# A Nanobody Loop on a PqqD Family Protein: Residue by Residue

The target is a PqqD family protein from Alphaproteobacteria; the sequence shown may be one domain of it. Proteins of this family are best known for carrying the precursor peptide during biosynthesis of the cofactor pyrroloquinoline quinone.

Target sequence: MVTIDTVLVRTDHCLVSEIDNELVMMDVQSGHYFTLDAIGNNIWNRLEQPVRVGDLCVILEQAYAAPLDVITADVLRLLDSMAGEGLVKVAA

The site combines a strand, Gly31 to Leu36, with one face of a helix that carries Asp74, Arg77, Leu78, Ser81, Met82 and Glu85. Loop residues Asp37 and Leu87 complete it. It therefore offers backbone for strand pairing, a greasy patch, and charges of both signs.

The binder is a nanobody, a single antibody domain with three variable loops (CDR1 to CDR3). Residues in both chains are numbered sequentially.

Starting nanobody: QVQLQESGGGLVQPGGSLRLSCAASGDVDSIFKVGWYRQSPGKQRELVATITSNNFITHVYSVKGRFTISRENAKNAWYLQMNSLKPEDTGVYYCHAETFSGEESWGQGTQVTVSS

The predicted pose of the binder on its target:
């Protein structure tokens, strides 16, 4: 379960391309493919290096001018979903 | 509690298209994730595609480029556009919803038959 104190980084075993500001990814290990919208694409880019989830949420609050509690709930749910698909992992 | 009703199934020739619809009623604001599953004769129910409230979409490899999940918030409806249909796509397609609290609901299913 992802929390605001979790440090995450994106996986490196996906083929990734951008189409119309959205991200299309294929994980050759799971046999699934995924789509992220523009906000999810932004999050994916920020996970190139390890980042604490709480810090990510603060950055997104500033970028999208939305309440921090709304941003945090949405980000945690998205990251949990991505973790369940093996797209992100806990970093040391 | 969430109730789901599928529609749009039918008989179609190989290479054809169908659009499945899933209409939700009840506590629809509680829905976090909707998915389409299918069950072919003699097989277990399998995932086809999902979409979350924050637009994270998953498709299994076997439907890559052929099926697209989408939603229409104004109608509390989700869709599965199925193109380039193959006989192996034949089965009963079920709509599934998971709420923010983890409660799950299933529709009754709609039959898709791909045959000449």
């Amino acid at each position: 379960m992802v929390t605001i104190d979790t440090v995450l980084v994106r996986t490196d075993h996906c083929l990734v391309s951008e189409i119309d500001n959205e991200l299309v990814m294929m994980d050759v290990q799971s046999g699934h493919y995924f789509t992220l919208d523009a906000i999810g694409n932004n999050i994916w880019n920020r996970l190139e290096q390890p980042v604490r989830v709480g810090d990510l949420c603060v950055i997104l609050e500033q970028a999208y001018a939305a309440p921090l509690d709304v941003i945090t709930a949405d980000v945690l749910r998205l990251l949990d979903s991505m973790a369940g698909e093996g797209l992100v992992k806990v970093a040391a | 509690q969430v109730q789901l009703q599928e529609s749009g199934g039918g008989l179609v020739q190989p290479g054809g298209s169908l659009r499945l619809s899933c209409a939700a009623s009840g506590d629809v604001d509680s829905i976090f994730k909707v998915g389409w599953y299918r069950q072919s004769p003699g097989k277990q129910r399998e995932l086809v595609a999902t979409i979350t409230s924050n637009n994270f979409i998953t498709h299994v490899y076997s439907v890559k480029g052929r099926f697209t999940i989408s939603r229409e918030n104004a109608k509390n409806a989700w869709y599965l556009q199925m193109n380039s249909l193959k006989p192996e796509d034949t089965g009963v397609y079920y709509c599934h919803a998971e709420t923010f609290s983890g409660e799950e609901s299933w529709g009754q299913g709609t039959q898709v038959t791909v045959s000449s």

In the starting model, CDR2 lay along the target's strand and reached the helix. Every structure and every binding outcome described here was computed, and none was measured. Each design was compared with the parent sequence, meaning the best design up to that point.

## 1. Asn54→Gln

Asn54 sits in CDR2, facing the target's helix. In the starting design its side chain hydrogen-bonded to the backbone of Asp74 and packed against Leu78. The mutation kept the amide and lengthened the side chain.

This design was predicted to improve binding by a large margin, and Gln54 was carried forward. The modelled hydrogen bond disappeared, but Gln54 now packed against Asp74, Arg77 and Leu78. The longer side chain probably helped by covering more of the helix.

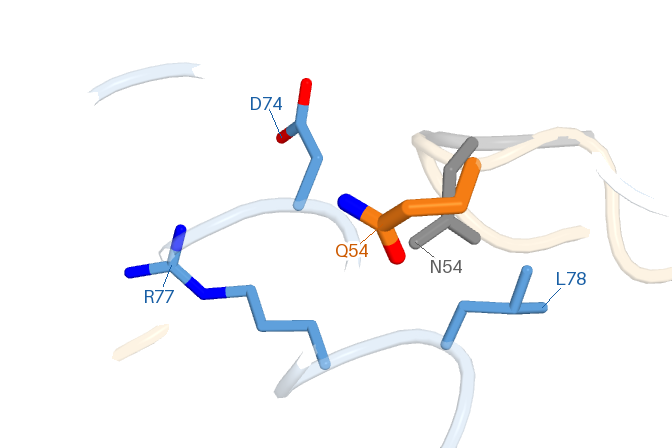
Asn54→Gln, with the old side chain in gray, the new one in orange, and target residues Asp74, Arg77 and Leu78 in blue. These views use one predicted model apiece and draw its polar contacts as dashes; only those that persist from model to model count as bonds in the text.

## 2. Thr52→Ile with Asn55→Ile

Both positions are in CDR2. Thr52 made only slight contact with the target's Ser81, while Asn55 hydrogen-bonded to Asp37 and packed against it. Two polar residues became greasy, branched ones.

A large predicted loss of binding followed, and the parent sequence was unchanged. Neither isoleucine could be placed reliably in the model. Isoleucine's side chain cannot hydrogen-bond to a charged residue such as Asp37, which may have contributed, but the design does not separate the two mutations.

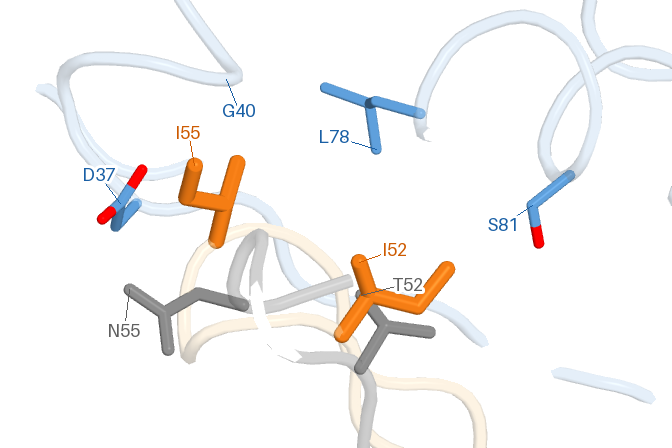
Thr52→Ile and Asn55→Ile, shown with target residues Asp37, Gly40, Leu78 and Ser81.

## 3. Phe32→Trp with Ile57→Asp

Phe32, in CDR1, lightly touched Arg77 and Ser81 of the target. Ile57, in CDR2, paired with Thr35 backbone to backbone and also packed against it. The design enlarged the first side chain and gave the second a negative charge.

Binding was predicted to be heavily impaired, so neither mutation was kept. The model gave no dependable contacts for either new residue. The added charge at position 57 is a plausible cause, but the bulkier Trp32 could equally have been at fault.

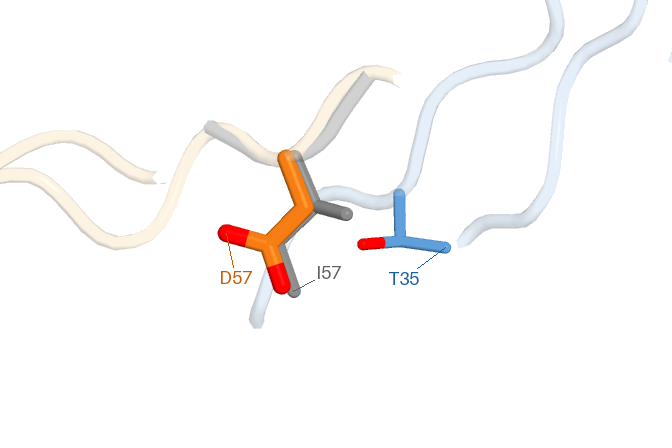
Ile57→Asp, from the design that also carried Phe32→Trp, shown beside target residue Thr35.

## 4. Gln54→Val with Phe100→Trp

Gln54 packed against Asp74, Arg77 and Leu78 on the target's helix. Phe100, in CDR3, packed against Arg77 from another loop. Valine shortened the first side chain and removed its amide; tryptophan enlarged the second.

The prediction was a large loss, and the parent sequence stayed in place. No trustworthy position emerged for either new side chain. Valine's shorter reach toward the helix may explain part of the result, though the share owed to Trp100 is unknown.

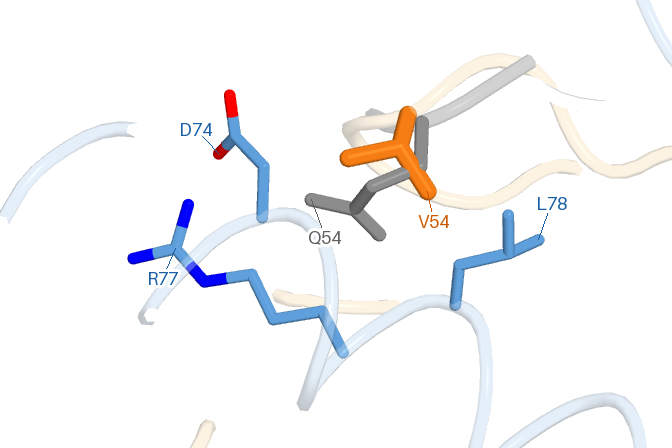
Gln54→Val, from the design that also carried Phe100→Trp, shown with target residues Asp74, Arg77 and Leu78.

## 5. Phe100→Thr

Here position 100 was changed alone. Phe100 packed its aromatic ring against the target's Arg77, and the mutation replaced that ring with a small polar side chain.

Predicted binding was essentially unchanged, and Phe100 was retained. Thr100 barely reached Arg77, while the nanobody's framework residue Tyr61 gained packing against Gly31. The aromatic contact with Arg77 therefore seems to have been dispensable. That does not clear Trp100 in the previous design, because tryptophan is much larger than threonine.

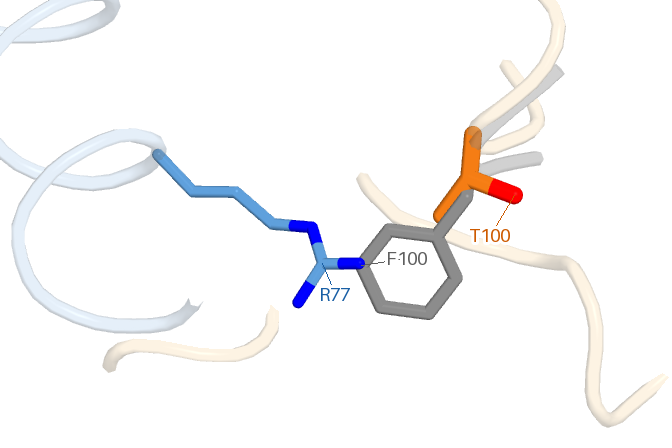
Phe100→Thr, shown with target residue Arg77.

## 6. Thr58→Arg

Thr58, in CDR2, packed against Phe34 on the target's strand. Glu85, a negatively charged helix residue, lay within range of a longer side chain. The mutation supplied both length and positive charge.

No meaningful change in binding was predicted, and Thr58 remained. Yet Arg58 had gained a good deal in the model: a salt bridge with Glu85, a hydrogen bond to His32, and packing against His32, Phe34 and Glu85. The contacts do not explain why these additions brought no predicted benefit.

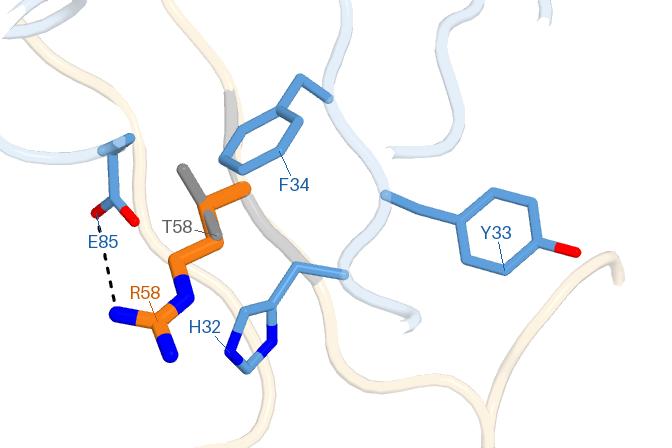
Thr58→Arg, shown with target residues His32, Tyr33, Phe34 and Glu85.

## 7. Phe56→Gln

Phe56 had the widest set of contacts in CDR2. It packed against Phe34 and Leu36 on the strand, Leu78, Ser81, Met82 and Glu85 on the helix, and Leu87 beyond it. Glutamine replaced the aromatic ring with a polar amide.

This design was predicted to impair binding severely, and Phe56 was kept. The model offered no reliable placement for Gln56. A polar side chain is probably a poor substitute for an aromatic one among so many greasy neighbors.

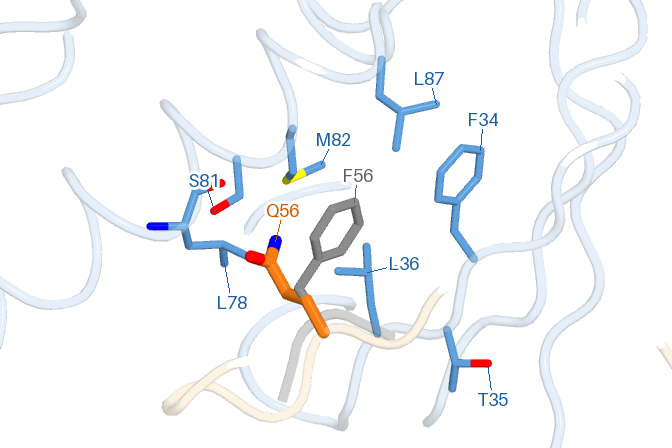
Phe56→Gln, with the variant laid onto the parent's pose, shown among target residues Phe34, Thr35, Leu36, Leu78, Ser81, Met82 and Leu87.

## 8. Phe56→Val

The same phenylalanine, with the same contacts across strand and helix, was next replaced by valine. This mutation kept the greasy character but removed the ring and much of the volume.

Again the predicted loss was large, and the parent sequence did not change. Val56 had no confidently modelled contacts. Because valine is itself nonpolar, greasiness alone was apparently not enough; the likely shortfall was size.

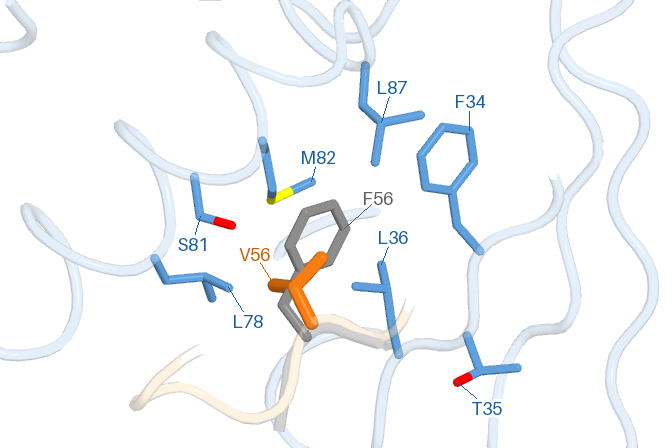
Phe56→Val, shown among target residues Phe34, Thr35, Leu36, Leu78, Ser81, Met82 and Leu87.

## 9. Ile57→Lys with His59→Tyr

These CDR2 residues ran alongside the target's strand. Ile57 paired with Thr35 through backbone hydrogen bonding and packed against it; His59 paired with Tyr33 in the same backbone fashion. The design changed both side chains, one to a charged chain and the other to a larger aromatic.

Together the mutations were predicted to improve binding, and both entered the parent sequence. Both backbone pairings survived. Tyr59 also packed against Tyr33, and Tyr61 packed against Met26 and Gly31. Extra aromatic surface at position 59 may have helped, but this design alone cannot divide the credit.

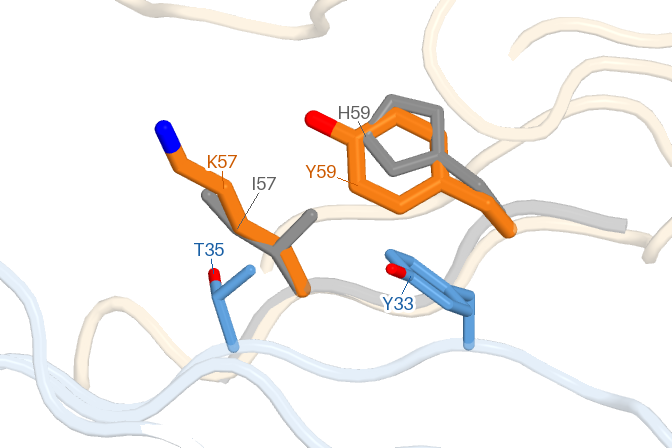
Ile57→Lys and His59→Tyr, shown with target residues Tyr33 and Thr35.

## 10. Asn55→Ile

Asn55 still hydrogen-bonded to the target's Asp37 and packed against it. Isoleucine was now placed there without any change at Thr52.

A large loss in binding was predicted, and Asn55 stayed. The model nevertheless showed new contacts: Ile55 paired with Asp37 through its backbone and packed against Asp37, Ile39 and Leu78. Thr52 hydrogen-bonded to Ser81, and Thr58 packed against Glu85. In exchange, Gln54 lost its packing against Asp74 and Leu78. The lost polar side chain beside Asp37 may have mattered more than the added greasy contact. This mutation alone could account for the loss seen when it was paired with Thr52→Ile.

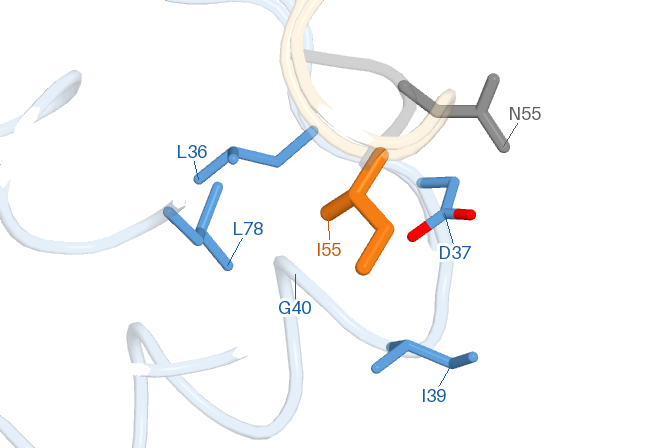
Asn55→Ile, shown with target residues Leu36, Asp37, Ile39, Gly40 and Leu78.

## 11. Asn55→Ser with Phe56→His

Asn55 held its hydrogen bond and packing with Asp37, while its neighbor Phe56 filled the greasy area between strand and helix. Serine is polar but shorter than asparagine; histidine is aromatic but smaller and more polar than phenylalanine.

The pair was predicted to weaken binding greatly, and neither was adopted. Neither residue could be positioned with confidence. His56 may have been too polar for its surroundings, but the effect of Ser55 cannot be judged separately.

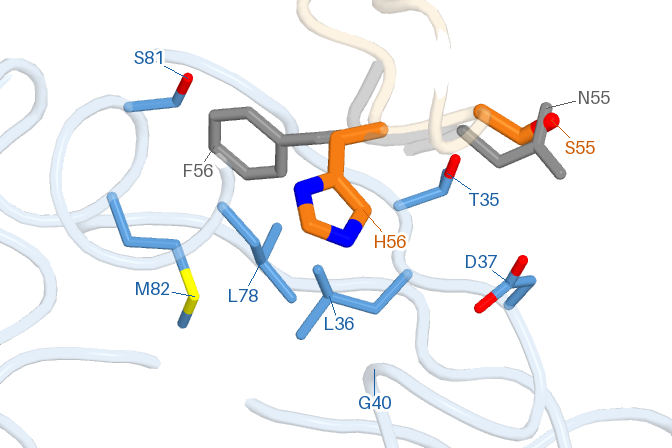
Asn55→Ser and Phe56→His, laid onto the parent's pose, shown with target residues Thr35, Leu36, Asp37, Gly40, Leu78, Ser81 and Met82.

## 12. Phe56→Gln

This mutation returned in a parent sequence that now contained Lys57 and Tyr59. Phe56 still packed against Phe34, Leu36, Leu78, Ser81, Met82, Glu85 and Leu87 of the target.

The changed neighbors offered no rescue: binding was again predicted to fall sharply, and Phe56 remained. As before, Gln56 had no dependable modelled position. The same inference holds, that a polar amide suits this greasy environment poorly.

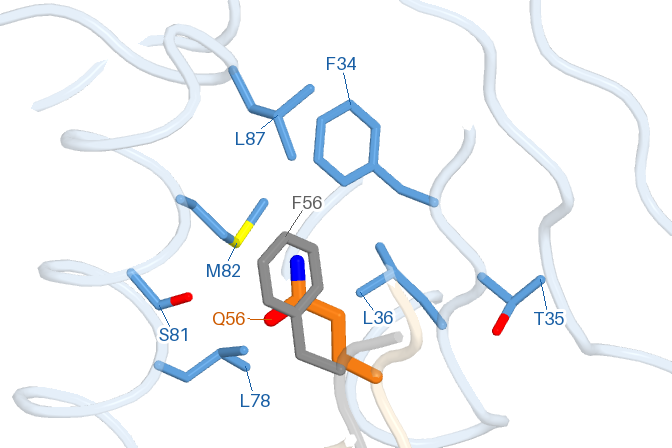
Phe56→Gln in the parent with Lys57 and Tyr59, shown among target residues Phe34, Thr35, Leu36, Leu78, Ser81, Met82 and Leu87.

## 13. Lys57→Ile

Lys57 touched the target through its backbone, which paired with Thr35. The mutation restored the original isoleucine while leaving Tyr59 in place.

Predicted binding was about the same, and Lys57 was kept. Ile57 made the same backbone pairing, so the side chain probably contributed little here. By inference, most of the gain from the earlier double mutation came with Tyr59 and not with Lys57.

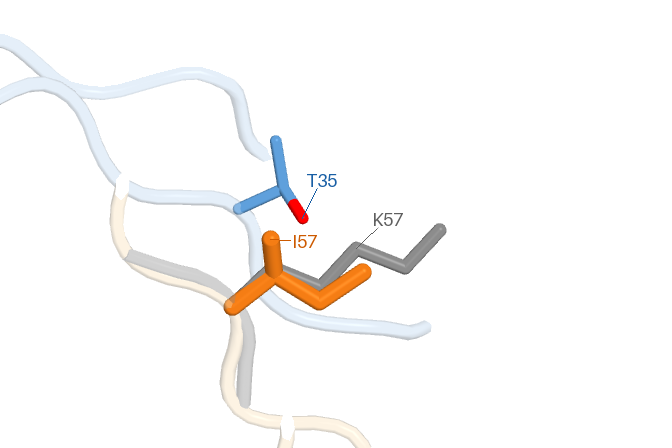
Lys57→Ile, shown with target residue Thr35.

## 14. Phe56→Asp

At position 56, with its broad packing against strand and helix, the aromatic ring was exchanged for a short, negatively charged side chain.

The result was another large predicted loss, leaving the parent sequence as it was. Asp56 could not be placed reliably. A negative charge is likely to be unfavorable in a mostly greasy setting that also includes the target's own negative Glu85.

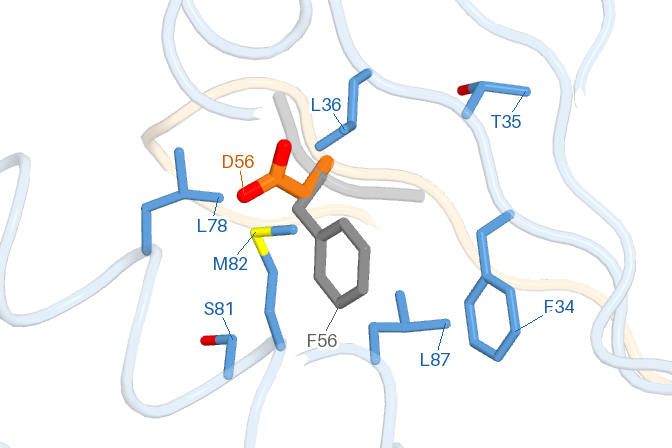
Phe56→Asp, laid onto the parent's pose, shown among target residues Phe34, Thr35, Leu36, Leu78, Ser81, Met82 and Leu87.

## 15. Thr58→Lys

Thr58 packed against Phe34, as it had when arginine was tried. Lysine again brought length and positive charge, this time alongside Lys57 and Tyr59.

This design was predicted to improve binding, and Lys58 joined the parent sequence. It formed a salt bridge with Glu85 and packed against His32, Phe34 and Glu85. Opposite charges offer a reasonable explanation, but an incomplete one: Arg58 made the same salt bridge without a predicted gain, in a different parent.

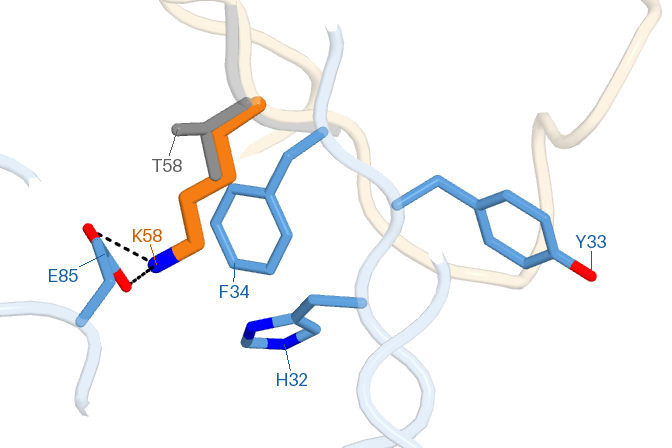
Thr58→Lys, shown with target residues His32, Tyr33, Phe34 and Glu85.

## 16. Lys57→Ile

The reversion at position 57 was repeated with Lys58 now next door. Lys57 still met the target only through backbone pairing with Thr35.

Once more the prediction showed no real difference, and Lys57 stayed. The pairing with Thr35 was preserved by Ile57, again suggesting that the backbone did the work at this position.

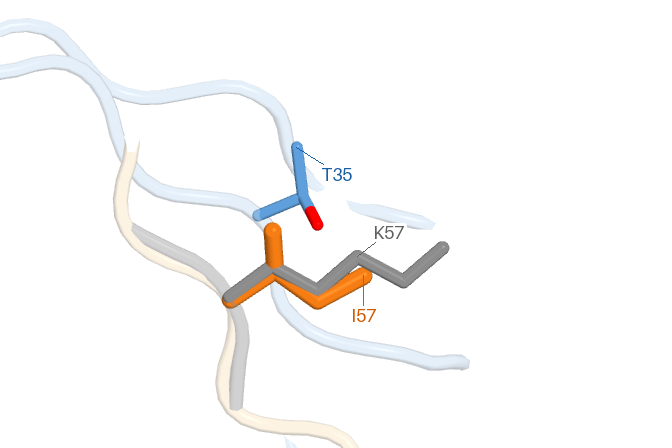
Lys57→Ile in the parent with Lys58, shown with target residue Thr35.

## 17. Asn55→Leu

Asn55 kept its hydrogen bond to Asp37 and its packing against the same residue. Leucine is similar in size but nonpolar.

Binding was predicted to be impaired, though less severely than with isoleucine, and Asn55 was retained. Leu55 only grazed Thr35, Leu36 and Asp37. The likely cost was the loss of a polar partner for Asp37.

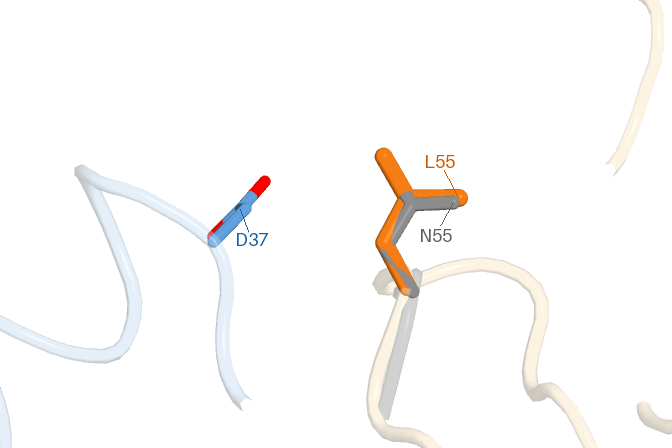
Asn55→Leu, shown with target residue Asp37.

## The resulting design

The best design overall was the one reached with Thr58→Lys. It differed from the starting nanobody by Asn54→Gln, Ile57→Lys, Thr58→Lys and His59→Tyr, and its predicted binding was far better.

Final nanobody: QVQLQESGGGLVQPGGSLRLSCAASGDVDSIFKVGWYRQSPGKQRELVATITSQNFKKYVYSVKGRFTISRENAKNAWYLQMNSLKPEDTGVYYCHAETFSGEESWGQGTQVTVSS

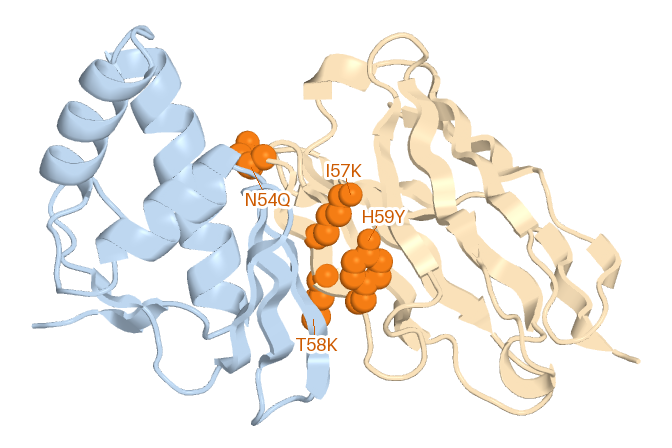
The whole final complex, with the target in pale blue, the nanobody in pale orange, and the side chains that differ from the start as orange spheres.

## What this target wants from a binder

The predictions favored a CDR2 that pairs with the target's strand and also reaches its helix. Position 56 needed a large, greasy aromatic: phenylalanine outperformed glutamine, valine and aspartate, and histidine fared badly alongside a second mutation. Position 55 favored asparagine, a polar partner for Asp37. Isoleucine and leucine there are best avoided, while serine remains unresolved.

At position 54, the predictions favored glutamine's length over asparagine. Valine looked unpromising, though it was tried only with Trp100. Position 58 favored lysine near Glu85, but arginine's neutral result warns that a salt bridge alone does not guarantee a predicted gain.

Position 57 mainly supplied backbone pairing with Thr35 and accepted lysine or isoleucine equally; aspartate is a doubtful choice, judged only in combination. Tyrosine at position 59 was probably helpful, although its packing against Tyr33 did not persist in the final model, where backbone pairing remained. Position 100 tolerated losing its aromatic ring, so contact with Arg77 from CDR3 appeared secondary.